# Shaping a nanobody against TonB, swap by swap

The target is the energy transducer TonB from Bacteroidales, possibly a single domain of it: MPALMKWLSTNLKYPEEAAKNDVQGRVVVKFIVDKDGSVRDATVVKGVDKELDKEAIRLVMSMPKWVPAKVNEQVVASYFNLPVTFKITAPENESTTTKQ

The starting nanobody, numbered sequentially like the target rather than by an antibody scheme: QVQLVESGGGSVQPGGSLRLSCVVSGYSVSDLYIGWFRQVPGKGLEWVSGIGDAVDFTYYADSVKGRFTISQDNAKNTVYLQMNSLKPEDTAMYYCAAVDYDEDEGEIQTYWGKGTQVTVSS

Predicted complex (target, then binder):
């Protein structure tokens, strides 16, 4: 598992209505890593659901700074495409008032 | 450290084919998100194709769909880009790149090869 994909899954905030309705899938987000390492112009190129697509954009825009591409000793902007996977897994028991 | 070495570039006539190779060391390709980029003069790097084998994901730019195929050979730790039906506008320096999250530095690292030139002309 790529470390970036682990970061995405850890920081993903599953939209409440999508989770209640068992809405799952993979959103593909295109974005630019600019010369200063900042992420900009994130857009959905393969969507699943309005709420999942929104969260995928938020998540990508919240990534840590990137080390930008350096080609022939020159820093350049570059486009990237990342899949953001929304999968509902069974939570551990969340009944906190009865746990001892 | 991840190291990437591209090969397979060259000159071909329009309609020809080439296969680019990206040999990876220092990490398993099965654990990486790897892409082929090309640099068009006067512009930034265009993401041509990518593969995240561990998450069953492939990507192609619209300009190359149906003509280019990305694949991975885990035994050789190598990613390939089969380029068919080449056009003059495919002329570029092609780079293999890998993306890694460096938790200690708190930043996303990109590792790039030196590039391999593809020239499509008569």
């Amino acid at each position: 598992m790529p470390a970036l994909m682990k970061w995405l899954s850890t920081n993903l905030k599953y939209p409440e209505e999508a989770a209640k309705n068992d809405v799952q899938g993979r959103v593909v987000v295109k974005f630019i890593v600019d010369k200063d390492g900042s992420v900009r112009d994130a857009t959905v190129v393969k969507g699943v659901d309005k709420e999942l697509d929104k969260e995928a954009i938020r998540l990508v825009m919240s990534m840590p700074k990137w080390v930008p591409a350096k080609v022939n000793e020159q820093v350049v902007a570059s486009y990237f495409n990342l899949p953001v996977t929304f999968k509902i897994t069974a939570p551990e028991n969340e009944s906190t008032t009865t746990k001892q | 450290q991840v190291q990437l070495v591209e090969s397979g570039g060259g000159s071909v006539q329009p309609g020809g084919s080439l296969r680019l190779s990206c040999v990876v060391s220092g990490y398993s390709v099965s654990d990486l998100y790897i892409g082929w980029f090309r640099q068009v003069p006067g512009k930034g790097l265009e993401w041509v194709s990518g593969i995240g084998d561990a998450v069953d994901f492939t990507y192609y730019a619209d300009s190359v769909k149906g003509r280019f195929t990305i694949s991975q050979d885990n035994a050789k730790n190598t990613v390939y880009l089969q380029m068919n039906s080449l056009k003059p506008e495919d002329t570029a320096m092609y780079y293999c790149a890998a993306v890694d999250y460096d938790e200690d530095e708190g930043e996303i690292q990109t590792y790039w090869g030196k590039g391999t030139q593809v020239t499509v002309s008569s």

Every structure and binding outcome here is a computed prediction, untested by experiment.

## Round 1: I108L

Relative to the starting design, our first template, is the I108L variant predicted to be a tighter or a looser binder? Looser.

In the binder's CDR3, I108 rests against the target's L4, M63 and W66 and forms backbone hydrogen bonds with K65 and V67. Leucine keeps all this and adds P64, but the binder's Y59 loses its hydrogen bond to the target's N81, and CDR2 loses some packing. Isoleucine branches nearer the backbone, which may better suit this strand-like pairing. I108 stays.

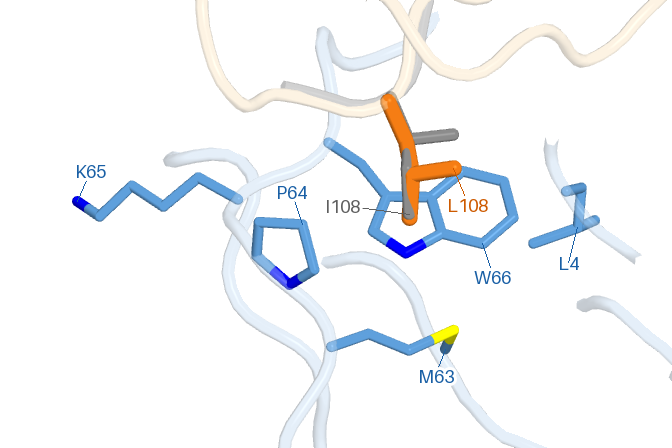
I108L beside the target's L4, M63, P64 and W66, with the old side chain gray, the new one orange and target residues blue. Each close-up shows one of several predicted models, with close polar atoms joined by dashes; the text counts only contacts that most of the models share.

## Round 2: Y33H + V99Y + E107D

Does predicted binding go up, down or stay flat after Y33H + V99Y + E107D? Up.

In CDR1, histidine gives up tyrosine's contacts with the target's N81 and L82, keeps M5 and gains P2 and L4. In CDR3, Y99 meets the target's W66 and F80 as valine did, now ring against ring, while D107 only grazes the target where glutamate lay against V67. We cannot yet divide the credit. All three swaps enter the template.

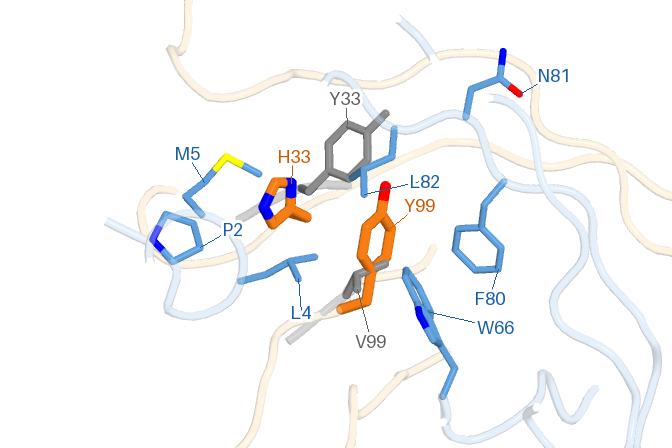
Y33H and V99Y among the target's P2, L4, M5, W66, F80 and L82.

## Round 3: D31G + Y59F + D107A

Is D31G + Y59F + D107A expected to strengthen or weaken the complex? It weakens it greatly.

Binder positions 31 and 107 make little contact before or after. In CDR2, F59 still covers the target's V28, N81 and P83, but lacks the hydroxyl to bond with the N81 backbone. That loss is a plausible cause, though nothing isolates it. The template stands.

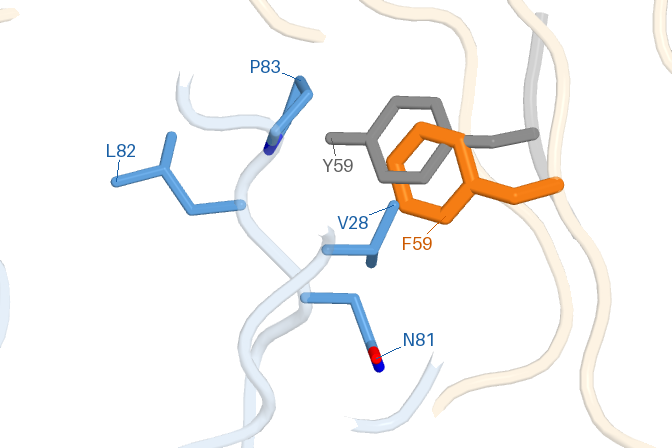
Y59F next to the target's V28, N81 and P83.

## Round 4: Y101S

Would you say Y101S hurts or helps predicted binding? It hurts badly.

The ring of Y101, in CDR3, lies against the target's helix residues A3, L4 and W7 and against P64 in a nearby loop. With serine, the binder can no longer be placed reliably. A small polar side chain presumably leaves too much of this nonpolar patch uncovered, so we keep Y101.

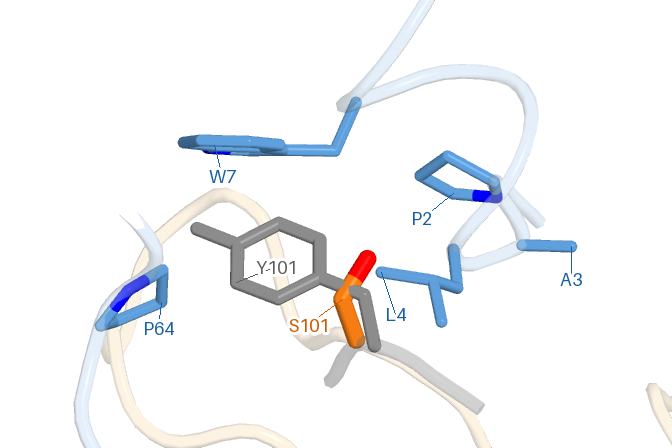
Y101S by the target's A3, L4, W7 and P64.

## Round 5: I108K

Does I108K weaken or strengthen the modelled association? It weakens it sharply.

The template's I108 sits against the target's P64 and W66, and the lysine variant has no dependable binding geometry. Burying a charge among these nonpolar groups is probably costly. The swap is dropped.

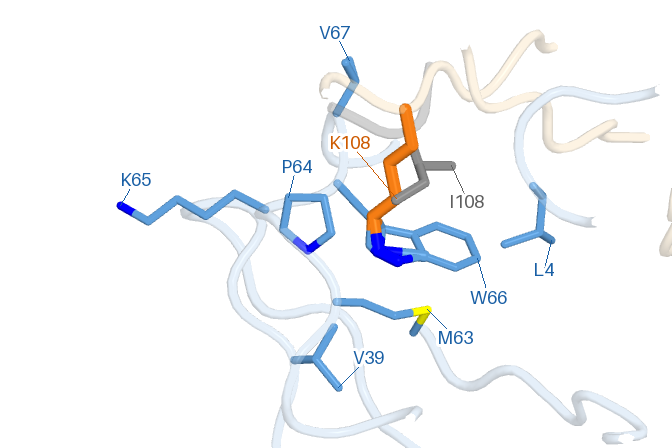
I108K near the target's L4, M63, P64 and W66.

## Round 6: F57L + I108T + Q109N

Is F57L + I108T + Q109N predicted to bind more tightly or more loosely than the template? Far more loosely.

No trustworthy complex emerges. Leucine removes the CDR2 ring that lay on the target's R26 and P83, and threonine keeps the branching at 108 but makes it polar. Either could matter, probably more than shortening Q109, which only brushed the target's V67. None is kept.

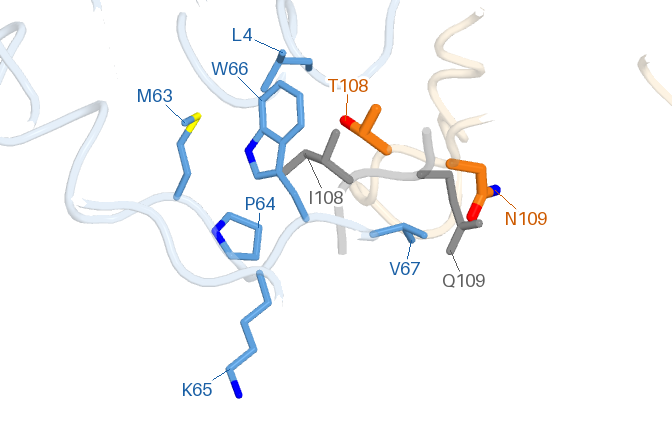
I108T and Q109N along the target's P64, K65, W66 and V67.

## Round 7: G106Y

Up, down or flat: where does predicted binding go after G106Y? It stays about flat.

Glycine and tyrosine alike scarcely reach the target's P64 from this spot in CDR3. A large ring seems to earn nothing without a surface to lie on. The template keeps G106.

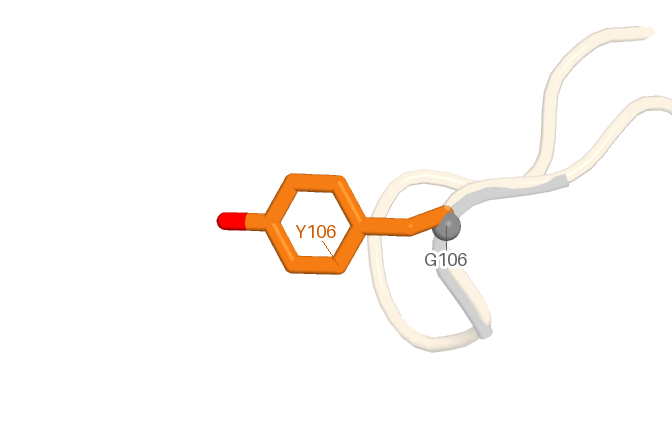
G106Y, with no target residue close enough to be drawn.

## Round 8: Y59R + Y101R + I108F

Does Y59R + Y101R + I108F strengthen or weaken the predicted complex? It weakens it severely.

The binder's position becomes uncertain, so there are no new contacts to read. Arginines replace tyrosines that covered largely nonpolar patches, around the target's P83 and W7, and phenylalanine may crowd its W66. Any of these could be responsible, and all are discarded.

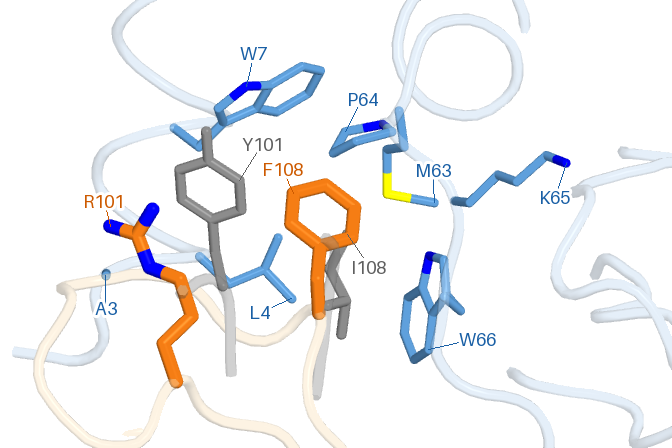
I108F and Y101R near the target's L4, W7, P64 and W66, with the variant laid onto the earlier design's pose.

## Round 9: I108L

On the present template, should we expect I108L to hurt or help binding? It hurts.

Leucine preserves the packing on the target's P64 and W66 and the backbone bonds to K65 and V67, and even adds L4. These contacts do not explain the decline, but it repeats round 1 and again suggests that side-chain shape matters. I108 remains.

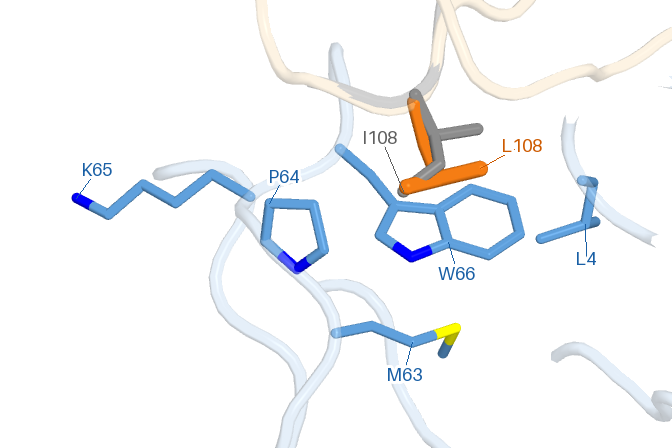
I108L against the target's L4, P64 and W66.

## Round 10: Y101W + D107R + T110G

Is the computed association weaker or stronger with Y101W + D107R + T110G? Much weaker.

The variant finds no convincing pose. Tryptophan may be too bulky for Y101's site, and arginine reverses a charge near the target's K65. Glycine removes the CDR3 threonine that touched the target's W66 and bonded to its V67 backbone. The effects cannot be separated, and the template is unchanged.

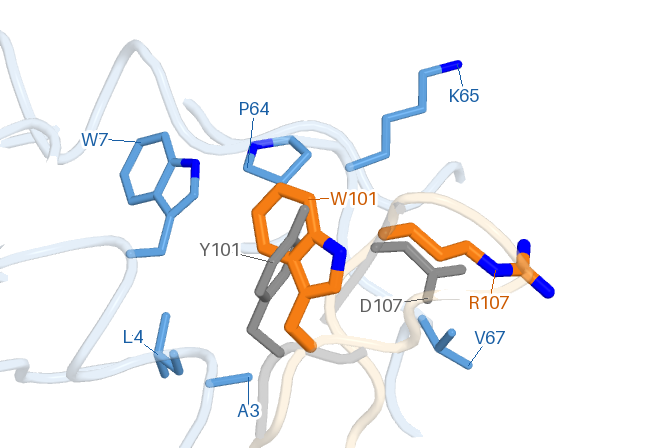
Y101W and D107R near the target's A3, W7, P64, K65 and V67.

## Round 11: I108V

Is the I108V variant a tighter or a looser binder in the prediction? Neither; it roughly matches the template.

Valine loses the target's P64 but holds W66 and the backbone pairing with K65 and V67. Like isoleucine, it is nonpolar and branched at the beta carbon, a combination that leucine, lysine, threonine and phenylalanine all lack. That may be what this position needs. With no gain, I108 stays.

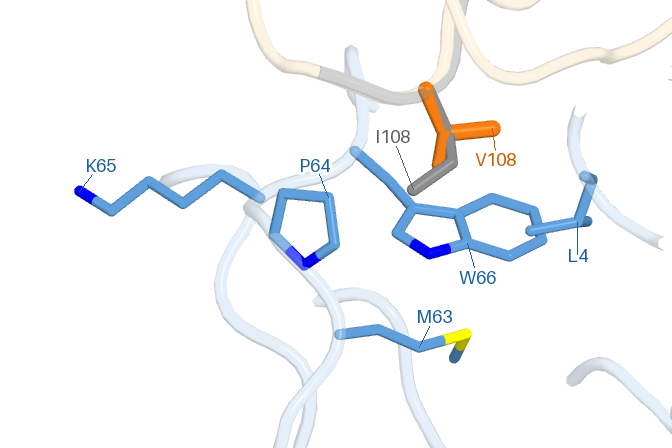
I108V beside the target's P64, K65 and W66.

## Round 12: H33Y

Does H33Y send predicted binding up, down or nowhere? Up.

Restoring tyrosine keeps histidine's contacts with the target's P2, L4 and M5 and extends to L82 and P83. The binder's D31 also gains a hydrogen bond to the target's M1 backbone. The larger ring appears to bridge helix and strand, so round 2 may have improved despite its histidine. Y33 joins the template.

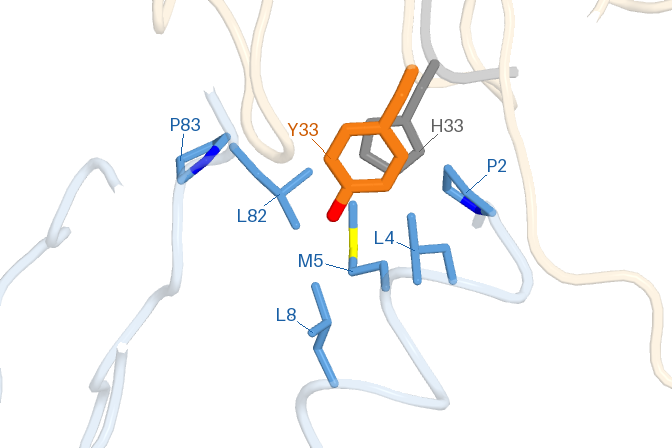
H33Y among the target's P2, L4, M5, L82 and P83.

## Round 13: Y99V

Should Y99V strengthen or weaken the modelled complex? It weakens it.

Valine still touches the target's W66 and F80 and adds L4, but an aromatic ring probably fills this site better. Elsewhere, the binder's Y33 loses the target's P2, and its D53 loses a salt bridge to R26 and a hydrogen bond to T85. This lone reversal supports V99Y as a contributor in round 2. We keep Y99.

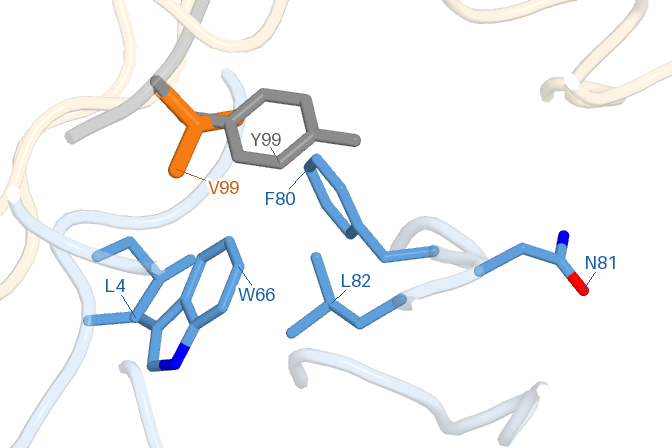
Y99V next to the target's L4, W66 and F80.

## Round 14: G52R + I108Y + T110A

Does G52R + I108Y + T110A hurt or help predicted binding? It hurts a great deal.

No reliable arrangement is found. Arginine puts bulk and charge where CDR2's glycine just skimmed the target's P83. The other swaps disturb both sides of the CDR3 pairing with the target's W66 and V67, enlarging 108 and removing the hydroxyl at 110. Blame is unresolved, and none carries forward.

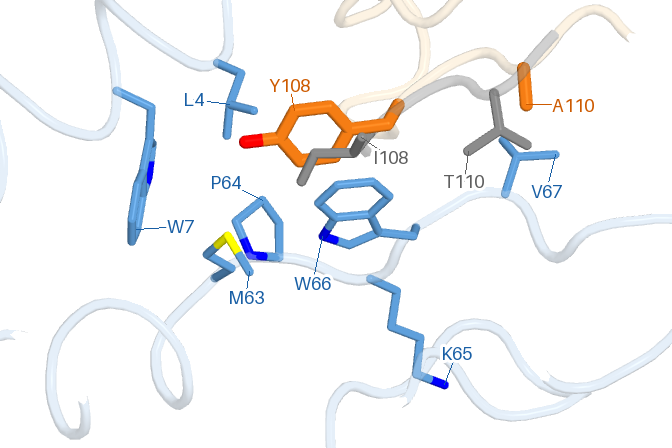
I108Y and T110A near the target's P64, K65, W66 and V67.

## Round 15: F57Y + Y59H + Y101V

Is F57Y + Y59H + Y101V predicted to weaken or strengthen the association? It weakens it greatly.

Y57 keeps the target's R26 and P83 and adds a hydrogen bond to T85. But H59 retains only P83, losing V28 and N81, while V101 retains only W7, losing A3, L4 and P64. The lost coverage likely outweighs the new bond, though F57Y alone is untested. The template holds.

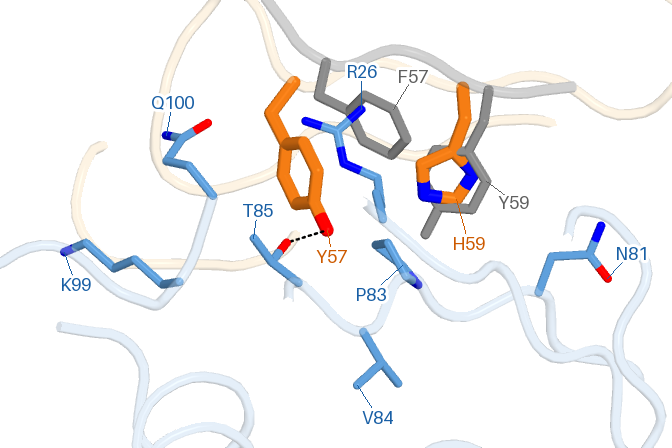
F57Y and Y59H by the target's R26, N81, P83 and T85.

## Round 16: Y33F + Y99R + D107E

Against the template, is Y33F + Y99R + D107E expected to bind more tightly or more loosely? Much more loosely.

The model cannot settle on a complex. Y33F removes only a hydroxyl, and D107E restores the starting residue at a marginal contact. Arginine at 99, bringing charge to the target's W66 and F80, is the likeliest cause, but it is not isolated. All three are set aside.

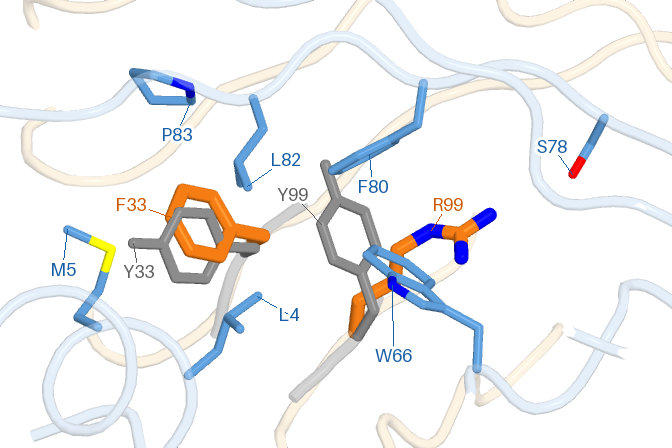
Y33F and Y99R among the target's L4, M5, W66, F80 and L82.

## Round 17: G52I + E105R + D107Y

After G52I + E105R + D107Y, is predicted binding up, down or flat? Up.

I52 now rests on the target's P83 and Y107 on its V67, where the old residues barely reached. CDR3 position 105 has no steady contact either way. The binder's V55 and E103 gain the target's M5 and A3, while its D53 lets go of R26 and T85. Added nonpolar packing is a reasonable explanation, though no single swap can claim it. All three enter the template.

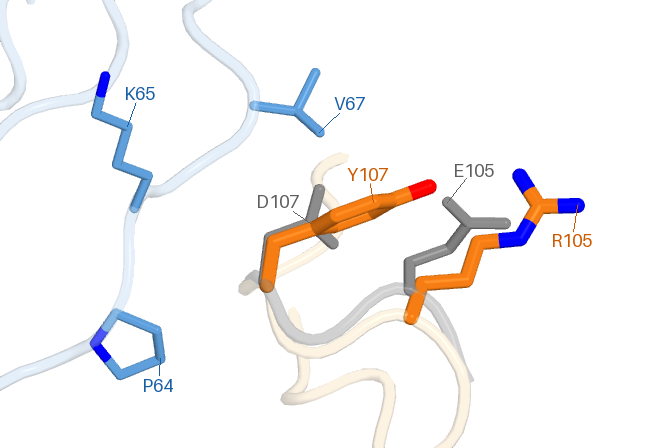
D107Y and E105R, with the target's P64, K65 and V67.

## Round 18: Y59L

Does Y59L make the computed complex stronger or weaker? Weaker.

Leucine still touches the target's N81, but loses V28, P83 and the hydrogen bond to the N81 backbone. The binder's framework residue L45 also loses its backbone pairing with the target's A77 and Y79. Nonpolar character alone seems insufficient, so Y59 stays.

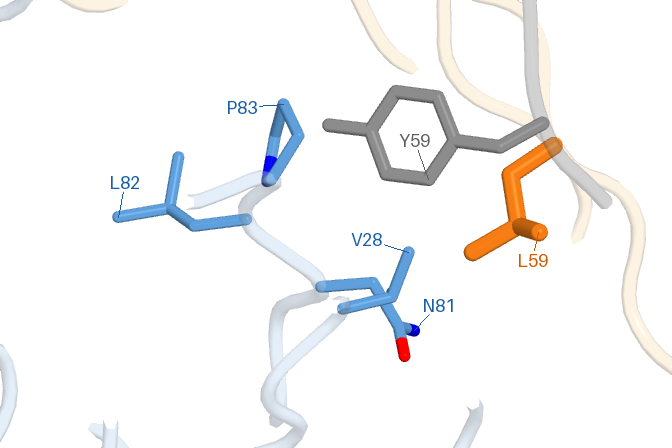
Y59L beside the target's V28, N81 and P83.

## Round 19: Y59D

Would you expect Y59D to hurt or help binding? It is predicted to hurt badly.

Aspartate forms a salt bridge with the target's K46 and a hydrogen bond to N81, yet abandons V28 and P83. The binder's Y33 also loses the target's P2, L4 and M5. The new polar links apparently cannot replace the ring's packing, and the swap is rejected.

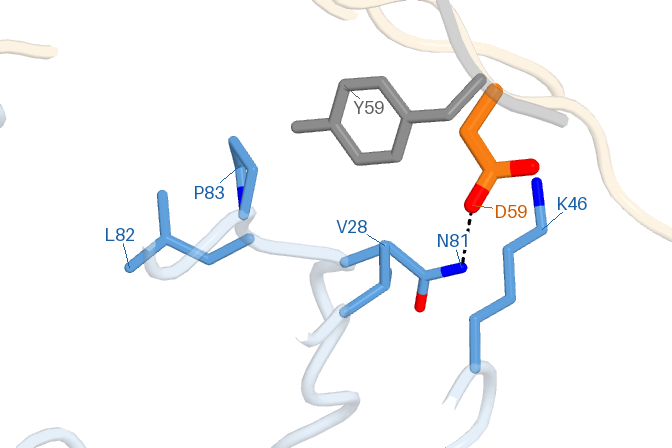
Y59D near the target's V28, K46, N81 and P83.

## The best design

The round 17 template is the best overall. It differs from the start by G52I + V99Y + E105R + E107Y and is predicted to bind far better, with a confidently modelled interface.

Its sequence is: QVQLVESGGGSVQPGGSLRLSCVVSGYSVSDLYIGWFRQVPGKGLEWVSGIIDAVDFTYYADSVKGRFTISQDNAKNTVYLQMNSLKPEDTAMYYCAAYDYDEDRGYIQTYWGKGTQVTVSS

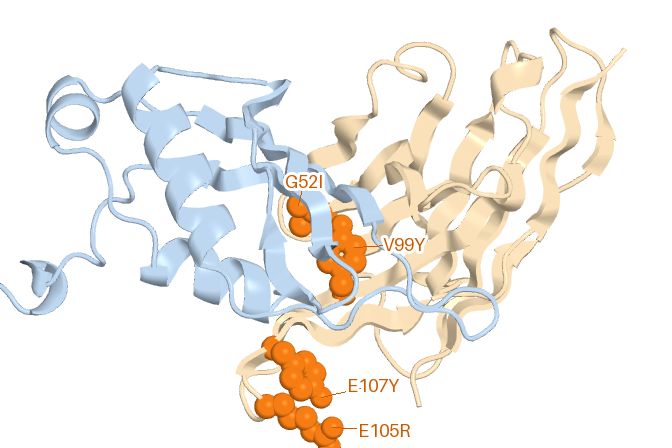
The whole final complex, with the target pale blue, the binder pale orange and the side chains that differ from the start as orange spheres.

## What does TonB want from a binder?

The predictions favor aromatic cover for its nonpolar patches, and single swaps support tyrosine at four binder positions. Y33 spans the target's L4, M5 and L82, Y99 meets W66 and F80, and Y101 covers A3, L4, W7 and P64. Y59 lies on V28 and P83 while bonding to the N81 backbone.

They also favor a nonpolar, beta-branched residue at binder position 108, isoleucine or valine, where CDR3 pairs with the target's K65 and V67 backbone. Nonpolar contact from I52 and F57 on the target's P83, and from Y107 on V67, looks useful, as does T110's bond to V67, but these positions changed only in combinations. The framework's F37, L45, W47, Y95 and W112 engage the target from A69 to N81 and were never varied.

The predictions disfavor small or charged replacements for the central tyrosines, and leucine, charge or probably rings at 108. Bulk that scarcely reaches the target, as at 106, brings no computed gain, and a new salt bridge or hydrogen bond looks like a poor trade when it costs an aromatic ring its packing.